Designing an antibody Fv against a bacterial sensory box histidine kinase/response regulator

The target was a bacterial sensory box histidine kinase/response regulator, possibly just one domain of it. The site was a patch of helices and loops where lysines and arginines lay beside nonpolar side chains.

The target sequence: MPNKPLKIMLIDDEDIVGKRLKPALEKTGDLVETFQDGEQALARFNEMPFDIVVTDIRMEKMDGIEILEKVLARSSTTKVIIITGYATVEIAREALSKGAFDFIAKPFKPVDLREIIKRASKELGC

The starting Fv: VH: QITLKESGPTLVKPTQTLTLTCTVSGFSLTDYDVNWIRQPPGKALEWLGVIWEGGNKHYNAAFMSRLTITKDNSKNQVVLTMNNMDPVDTATYYCARETDGYDIEGADYWGQGTLVTVSS VL: DIQMTQSPSSLSASVGDRVTITCKASQDISSDLAWYQQKPGKAPKLLIYDASSLQTGVPDRFSGSGYGTDFTFTISSLQPEDIATYFCQQIFLFPDTFGQGTKLEIK

Here is the predicted structure of the unmutated complex.
């Protein structure tokens, strides 16, 4: 098993989501940076690579599909996971067709997201 | 049989540092998380912090400037250190186990607790 | 921090009675709530997790329900050994917070 922690970017414009999920993802030793603004997240992504980007699909300024496209344009190895609402099956299918690793529907338990991240980590060779 | 037991001083003077040791048996600290929780006399329980199976920690912000939680997996010990004790810190202190992999299960085993009195 | 308001603070009931205790969260905590029993001088014991799931080895006269902000703990038929203080804990958001407890006595 690799000993190197994953670098995880979490993007959701709701403050409570970052506050709840950041420590839940750091539990396993990973490094998590949270963002409420997609432009700030992408600027940070350009400063240093991330292994995993978790992004909500719906945000006020920049949606998760745009984030997915811009991350994958810059990195062929980063795995993108989409958080989506119950009534967005078509958007989830679009995200997968554009190269998202997986999606997870709200509401979910933090452990469910950690399981998806574990699978993504396995593809990264971690 | 799963047990947790808190040990350390029962009387501490104001400004001194409290060190409590939680000794566990019947499970491995590499598989379970351990919380520290206290109960001031006549008040609700207060969560202090957790040390996770992998060794990472999360502290209650109200205490994080003076709180340290560490562990030694080979000795089956989790250690709470709290600096600059004050009489308001008088409480029964508990360590409590949570299962790995599920954030929603709560603390399934608790120590008996140890009363720490802070007075001159 | 999420505040947990528990009611009543004390309760007196007869053997065989149905007992109900409530916890109210200051915000939506989904189902991330646990119920504990604590007898005098003893460690707390987990009874219910995830709002309604019965912990292994706990008698089925104990139950929990609720989602969001309003949660209920029930003893369907009170037994003499159920004399204790009962309290809830939210585990949705750090720091975990607890209800102040309900002291249950037998009439």
């Amino acid at each position: 098993m690799p000993n190197k922690p994953l670098k995880i970017m979490l993007i959701d414009d709701e403050d409570i989501v970052g506050k709840r999920l950041k420590p839940a993802l750091e539990k396993t030793g990973d490094l998590v940076e949270t963002f409420q603004d997609g432009e700030q997240a992408l600027a940070r992504f350009n400063e240093m690579p991330f292994d995993i980007v978790v992004t909500d699909i719906r945000m006020e300024k920049m949606d998760g599909i745009e984030i997915l496209e811009k991350v994958l344009a810059r990195s062929s190895t980063t795995k993108v996971i989409i958080i989506t609402g119950y009534a967005t099956v078509e958007i989830a299918r679009e995200a997968l067709s554009k190269g998202a690793f997986d999606f997870i529907a709200k509401p979910f338990k933090p452990v469910d997201l950690r399981e998806i991240i574990k699978r993504a980590s396995k593809e990264l060779g971690c | 049989q799963i047990t947790l037991k808190e040990s350390g001083p029962t009387l501490v003077k104001p400004t001194q540092t409290l060190t409590l040791t939680c000794t566990v048996s019947g499970f491995s600290l590499t598989d379970y998380d351990v919380n520290w929780i206290r109960q001031p006399p006549g008040k609700a329980l207060e969560w202090l912090g957790v040390i996770w199976e992998g060794g990472n920690k999360h502290y209650n912000a109200a205490f994080m400037s003076r709180l340290t939680i560490t562990k030694d997996n080979s000795k089956n010990q989790v250690v709470l250190t709290m600096n600059n004790m004050d009489p308001v810190d008088t409480a029964t202190y508990y360590c409590a186990r949570e299962t790995d992999g599920y954030d929603i299960e709560g603390a399934d085993y608790w120590g008996q607790g140890t009363l720490v009195t802070v007075s001159s | 921090d999420i505040q947990m308001t528990q009611s009543p603070s004390s309760l007196s009931a007869s053997v065989g009675d149905r007992v109900t205790i409530t916890c109210k969260a200051s915000q939506d905590i989904s189902s991330d709530l646990a119920w504990y029993q604590q007898k005098p001088g003893k460690a707390p014991k987990l009874l219910i997790y995830d709002a309604s799931s019965l912990q292994t080895g706990v008698p089925d006269r104990f139950s929990g329900s609720g989602y969001g902000t309003d949660f209920t703990f029930t003893i369907s038929s009170l037994q003499p050994e159920d004399i204790a203080t009962y309290f809830c804990q939210q585990i949705f958001l750090f720091p975990d917070t607890f209800g102040q407890g309900t002291k249950l006595e037998i009439k």

Every structure and outcome here was computed by a model, and none was tested experimentally. Numbering runs sequentially along each chain; binder residues are marked VH or VL, and unmarked residues are the target's.

At the start, VL F92, L93 and F94 in CDR-L3 covered the target helix from I16 to P23, with VH W52 and H58 also resting on P23. Around them, binder aspartates formed salt bridges with the target's R20, K27, K109 and R114. Each round altered the reference, meaning the best design so far, and was compared with it.

In round 1, VL F94→Y was predicted to bind far more weakly. The tyrosine still lay against P23, as the phenylalanine had, but the Fv shifted on the target. Only a hydroxyl had been added, so this spot may have lacked room or a partner for it.

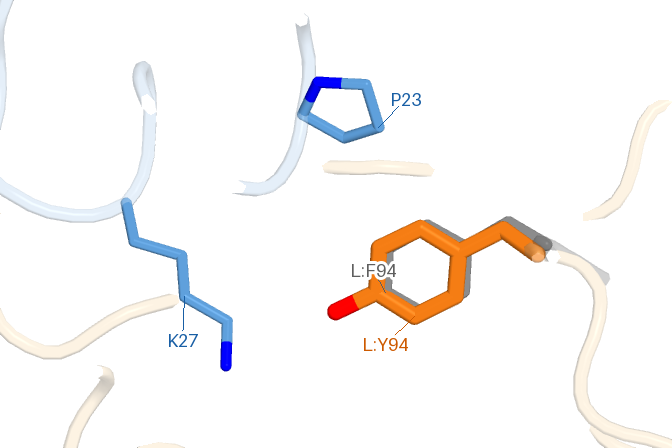
VL F94→Y beside P23 and K27, with the old side chain gray, the new one orange and target residues blue. The close-ups each come from a single predicted structure, whose polar contacts are dashed; only those that persist from model to model count as bonds in the text.

Round 2 combined VH H58→Y/G101→T/I104→F with VL F94→Y, and was expected to reduce affinity sharply. In the reference, VH H58 and VL F94 met P23, VH G101 grazed V111 and R114, and VH I104 leaned on K109. The variant could not be placed reliably. The VL replacement had been damaging alone, so the others could not be judged.

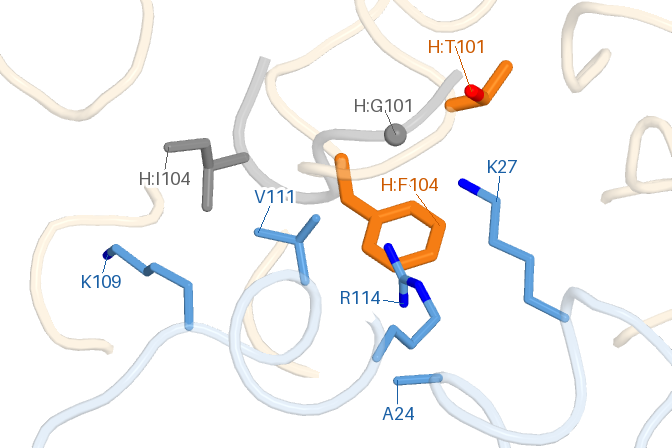
VH I104→F/G101→T overlaid on the reference pose, near K27, K109, V111 and R114.

Round 3, VL L93→I, left predicted affinity essentially unchanged, and the leucine stayed. Both isomers nestled against I16, K19 and R20. Lysine and arginine have nonpolar stems, and this surface apparently accepted either branching pattern.

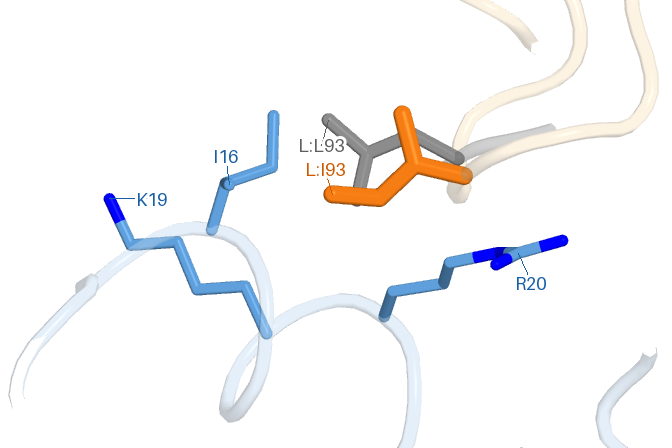
VL L93→I with I16, K19 and R20.

In round 4, VH N56→V/H58→Y/G101→T with VL L93→I was predicted to bind much more weakly. No dependable binding arrangement emerged. Valine's side chain could not supply the hydrogen bond from VH N56 to the E26 backbone, and tyrosine at VH 58 may have crowded P23, but neither effect was isolated.

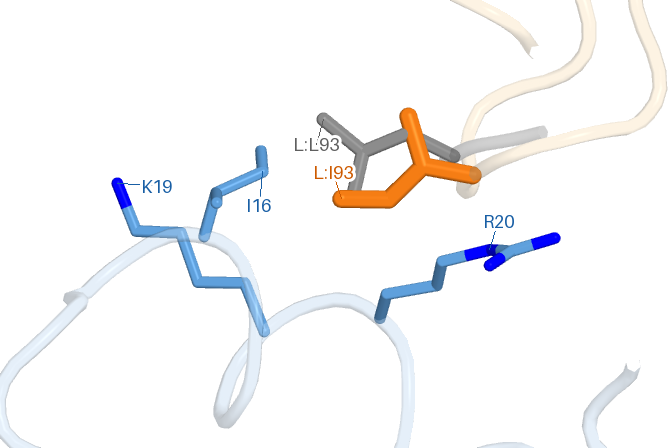
VL L93→I superimposed on the reference pose, beside I16, K19 and R20.

Round 5 tried VL F92→E, and expected affinity fell steeply. The phenylalanine had covered I16 and R20 while its backbone hydrogen-bonded to R20; with glutamate, the Fv's position was uncertain. An acid beside arginine might seem attractive, but it probably could not replace the ring's nonpolar surface.

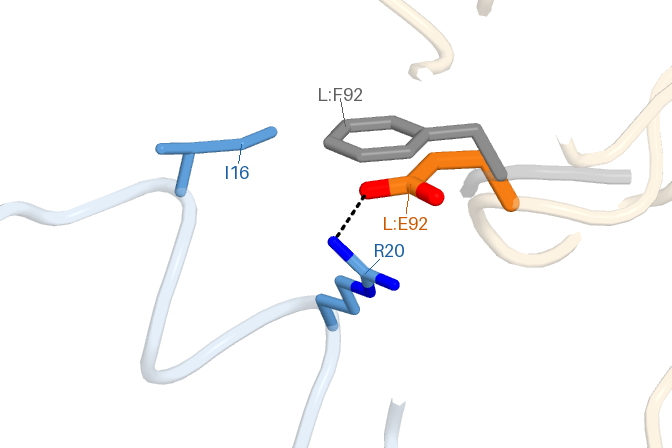
VL F92→E with I16 and R20.

Round 6, VH H58→V/G101→W with VL D32→Y/F92→E, was predicted to bind far more weakly. The model found no convincing complex. Besides repeating the unfavorable glutamate, the set removed the charge that paired VL D32 with R20 and K109. It also trimmed a side chain on P23 and added bulk near V111, leaving several possible causes.

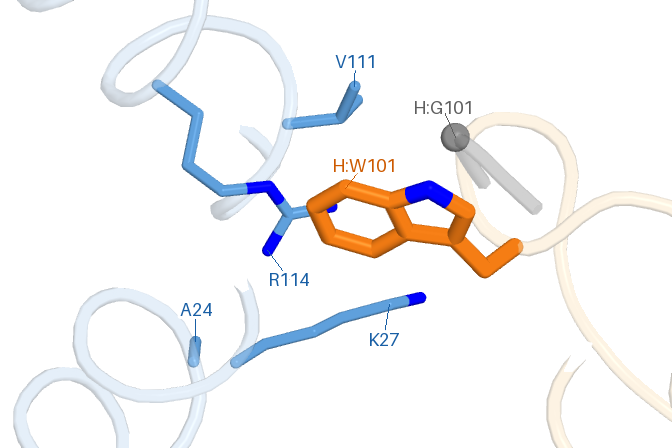
VH G101→W laid over the reference pose, among A24, K27, V111 and R114.

In round 7, VL F92→R was expected to reduce affinity greatly. The ring on I16 and R20 was gone, and no trustworthy placement remained. Repulsion from R20 was plausible, but since both charges fared badly here, loss of aromatic packing was the simpler inference.

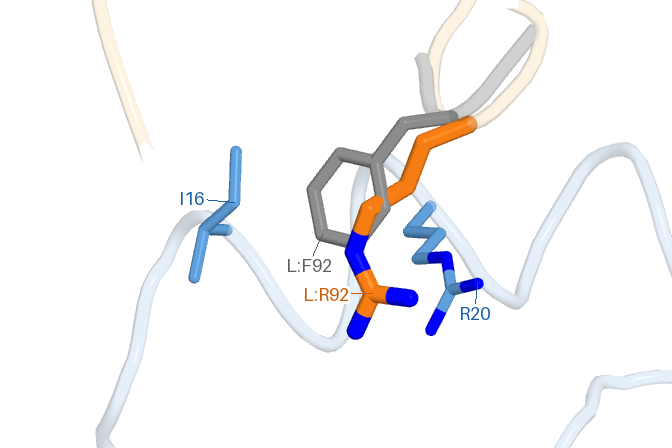
VL F92→R overlaid on the reference pose, next to I16 and R20.

Round 8 joined VH D103→T to VL S31→R/D50→N/L93→P, and predicted binding was much weaker. Previously, VH D103 had paired with K27 and R114, VL S31 and D50 had held K109, and VL L93 had lain along the helix. The new geometry was unresolved. Removing acids and adding arginine probably suited this basic site poorly, and proline may have distorted CDR-L3.

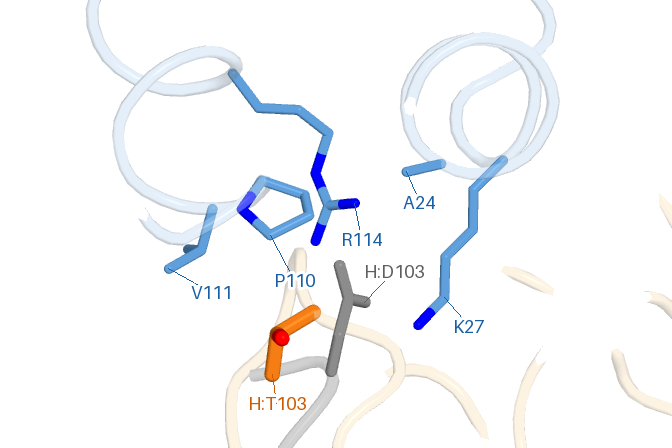
VH D103→T with A24, K27, P110, V111 and R114.

With VL D50→Q, round 9 was predicted to bind more weakly. The salt bridge from this CDR-L2 position to K109 became a hydrogen bond. Elsewhere, VH I104 lost its contact with K109, while VH W52 gained one with E26. The lysine seemed to prefer a charged partner to a merely polar one.

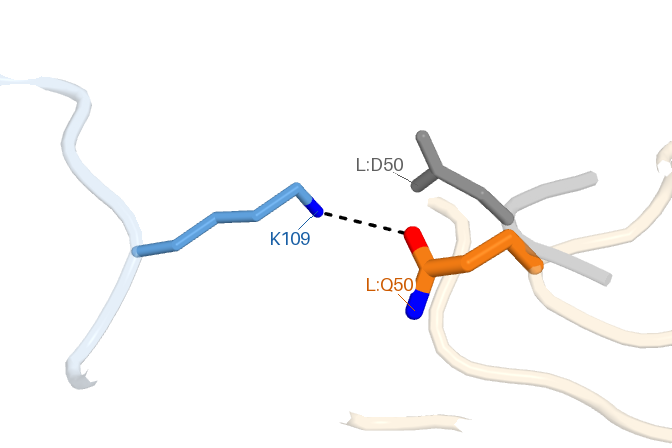
VL D50→Q beside K109.

Round 10 made the replacement VL D32→L, which was expected to reduce affinity severely. This CDR-L1 aspartate had bridged R20 and K109, and without it the Fv could not be positioned with confidence. Leucine presumably left those neighboring positive charges poorly compensated.

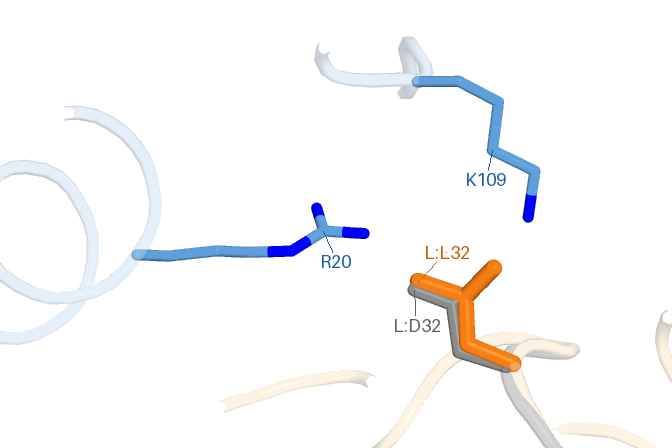
VL D32→L superimposed on the reference pose, with R20 and K109.

In round 11, VL S30→Q was predicted to bind more tightly, and it became the reference. The CDR-L1 serine had only brushed K109, whereas glutamine lightly touched R20, P107 and F108. The longer polar side chain may have filled the rim better, though such faint contacts did not fully explain the gain.

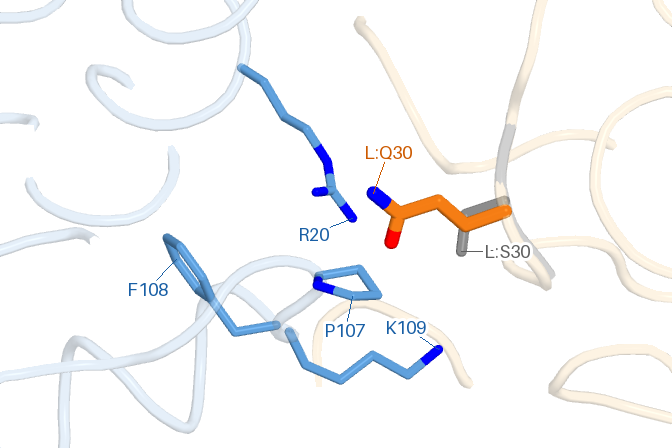
VL S30→Q among R20, P107, F108 and K109.

Round 12 brought VH G101→D/Y102→N/D103→W with VL S31→I, and expected affinity declined. VH 103 lost its salt bridges to K27 and R114, and the new aspartate at VH 101 did not take over, making no lasting contact. VL 31 lost its hydrogen bond to K109, while VH 102 still met V111. The missing polar contacts were a likely, though unseparated, cause.

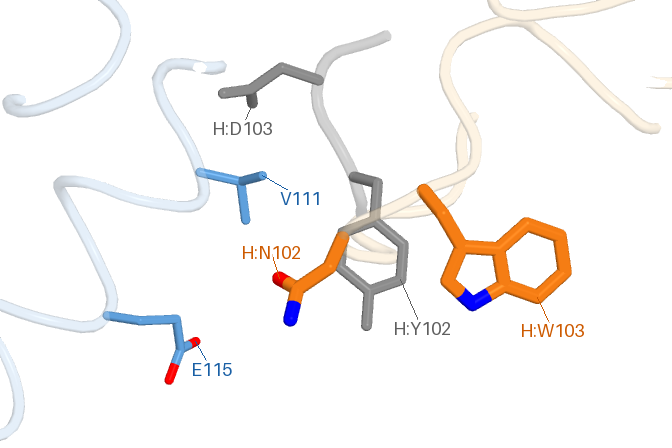
VH D103→W/Y102→N near V111 and E115, with the previous binder overlaid on the new pose.

Round 13 brought VH G54→T/G101→T/Y102→K/E105→Y, which was expected to enhance affinity and was carried forward as the reference. In CDR-H2, where glycine had made no stable contact, VH T54 hydrogen-bonded to the K27 backbone and rested against T28. In CDR-H3, VH T101 skimmed V111 as well as K27 and R114, VH 102 gave up its packing on V111, and VH Y105 newly grazed K109. The hydroxyl and methyl of VH T54 offered the clearest explanation, but no variant tested that replacement alone.

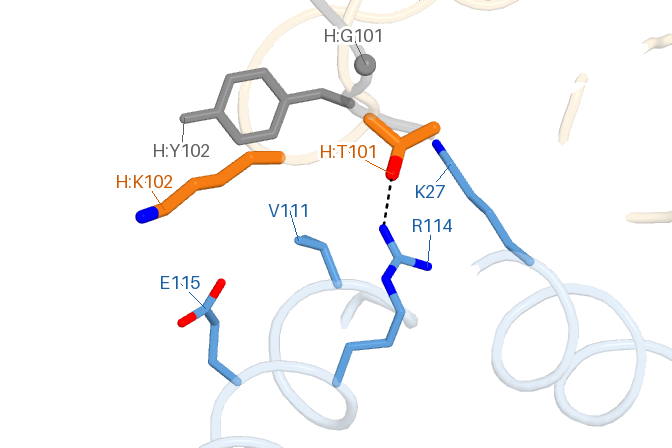
VH G101→T/Y102→K near K27, V111, R114 and E115, with the previous binder overlaid on the new pose.

For round 14, VH T99→I, the prediction was weaker binding. Neither residue at this CDR-H3 position consistently touched the target, so the contacts did not explain the result. An effect on loop shape was one possibility.

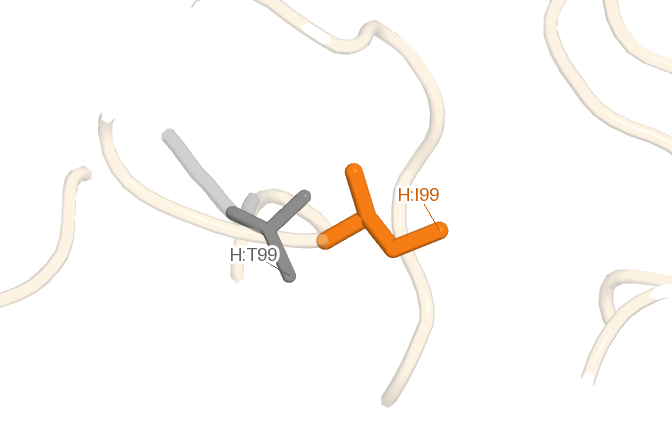
VH T99→I, with no target residue near enough to be drawn.

Round 15 applied VL F94→Y to the current reference, and it was predicted to bind far more weakly. Phenylalanine had still been seated on P23, and the tyrosine variant had no reliable placement. Gains elsewhere had evidently not made the hydroxyl tolerable.

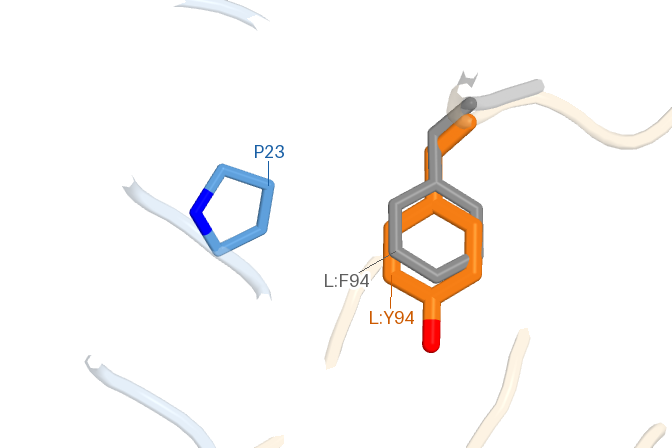
VL F94→Y laid over the reference pose, beside P23.

In round 16, VH W52→E was expected to reduce affinity drastically. The CDR-H2 tryptophan had spanned P23 and K27, and glutamate gave no credible complex. As at VL 92, a possible charge pair seemed a poor exchange for a broad ring.

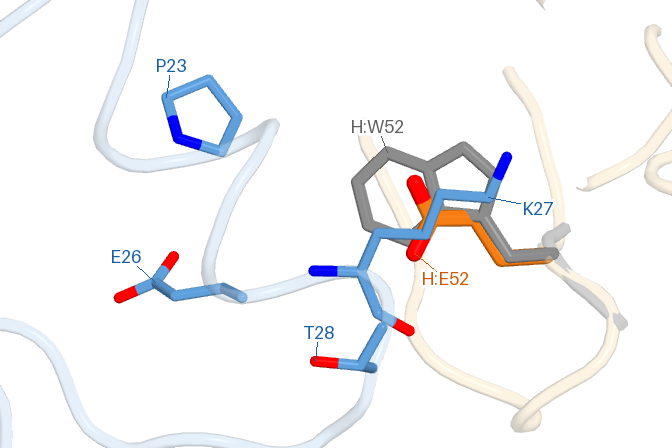
VH W52→E overlaid on the reference pose, with P23, E26, K27 and T28.

Round 17 paired VH T101→A/K102→L with VL L93→H/F94→M, and predicted binding weakened greatly. The variant's position was uncertain. The original VH residues had made little or no contact, while the VL pair had covered I16, K19, R20 and P23. That made CDR-L3 the likelier source of the loss, without proving it.

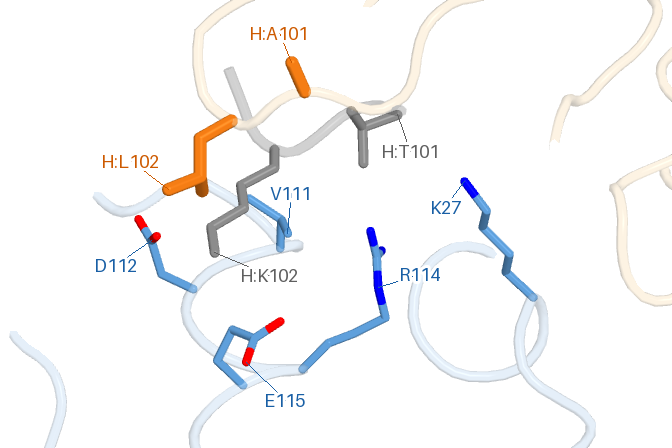
VH K102→L/T101→A superimposed on the reference pose, near K27, V111, D112, R114 and E115.

The best design was the reference from round 13, carrying VL S30→Q and VH G54→T/G101→T/Y102→K/E105→Y. It was predicted to bind more tightly than the start, with moderate confidence in its modelled interface.

Its sequence: VH: QITLKESGPTLVKPTQTLTLTCTVSGFSLTDYDVNWIRQPPGKALEWLGVIWETGNKHYNAAFMSRLTITKDNSKNQVVLTMNNMDPVDTATYYCARETDTKDIYGADYWGQGTLVTVSS VL: DIQMTQSPSSLSASVGDRVTITCKASQDIQSDLAWYQQKPGKAPKLLIYDASSLQTGVPDRFSGSGYGTDFTFTISSLQPEDIATYFCQQIFLFPDTFGQGTKLEIK

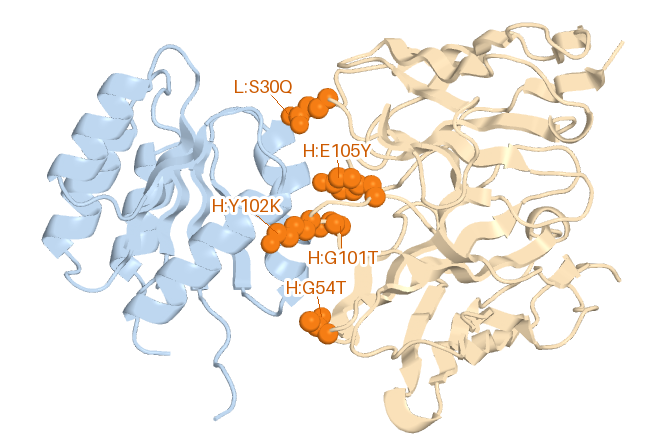
The whole final complex, with the target pale blue, the binder pale orange and side chains that differ from the start as orange spheres.

So what did this target want? The predictions favored a nonpolar cover over its helix: phenylalanine at VL 92 against R20, leucine or isoleucine at VL 93 against I16, K19 and R20, and the rings of VL F94, VH W52 and VH H58 around P23. They also favored aspartate at VL 32 for R20 and K109, and at VL 50 for K109, beside a hydrogen bond from VL S31. VH D33 paired with K27, though it was never varied, whereas the early salt bridges of VH D103 were not among the final contacts.

At the rim, the favored design offered polar side chains: glutamine at VL 30, and VH T54 and N56 reaching the target's backbone, although those VH residues were never tested singly. The predictions argued against trading the rings at VL 92 or VH 52 for charges, adding a hydroxyl at VL 94, neutralizing the acids around K109, or putting isoleucine in place of VH T99.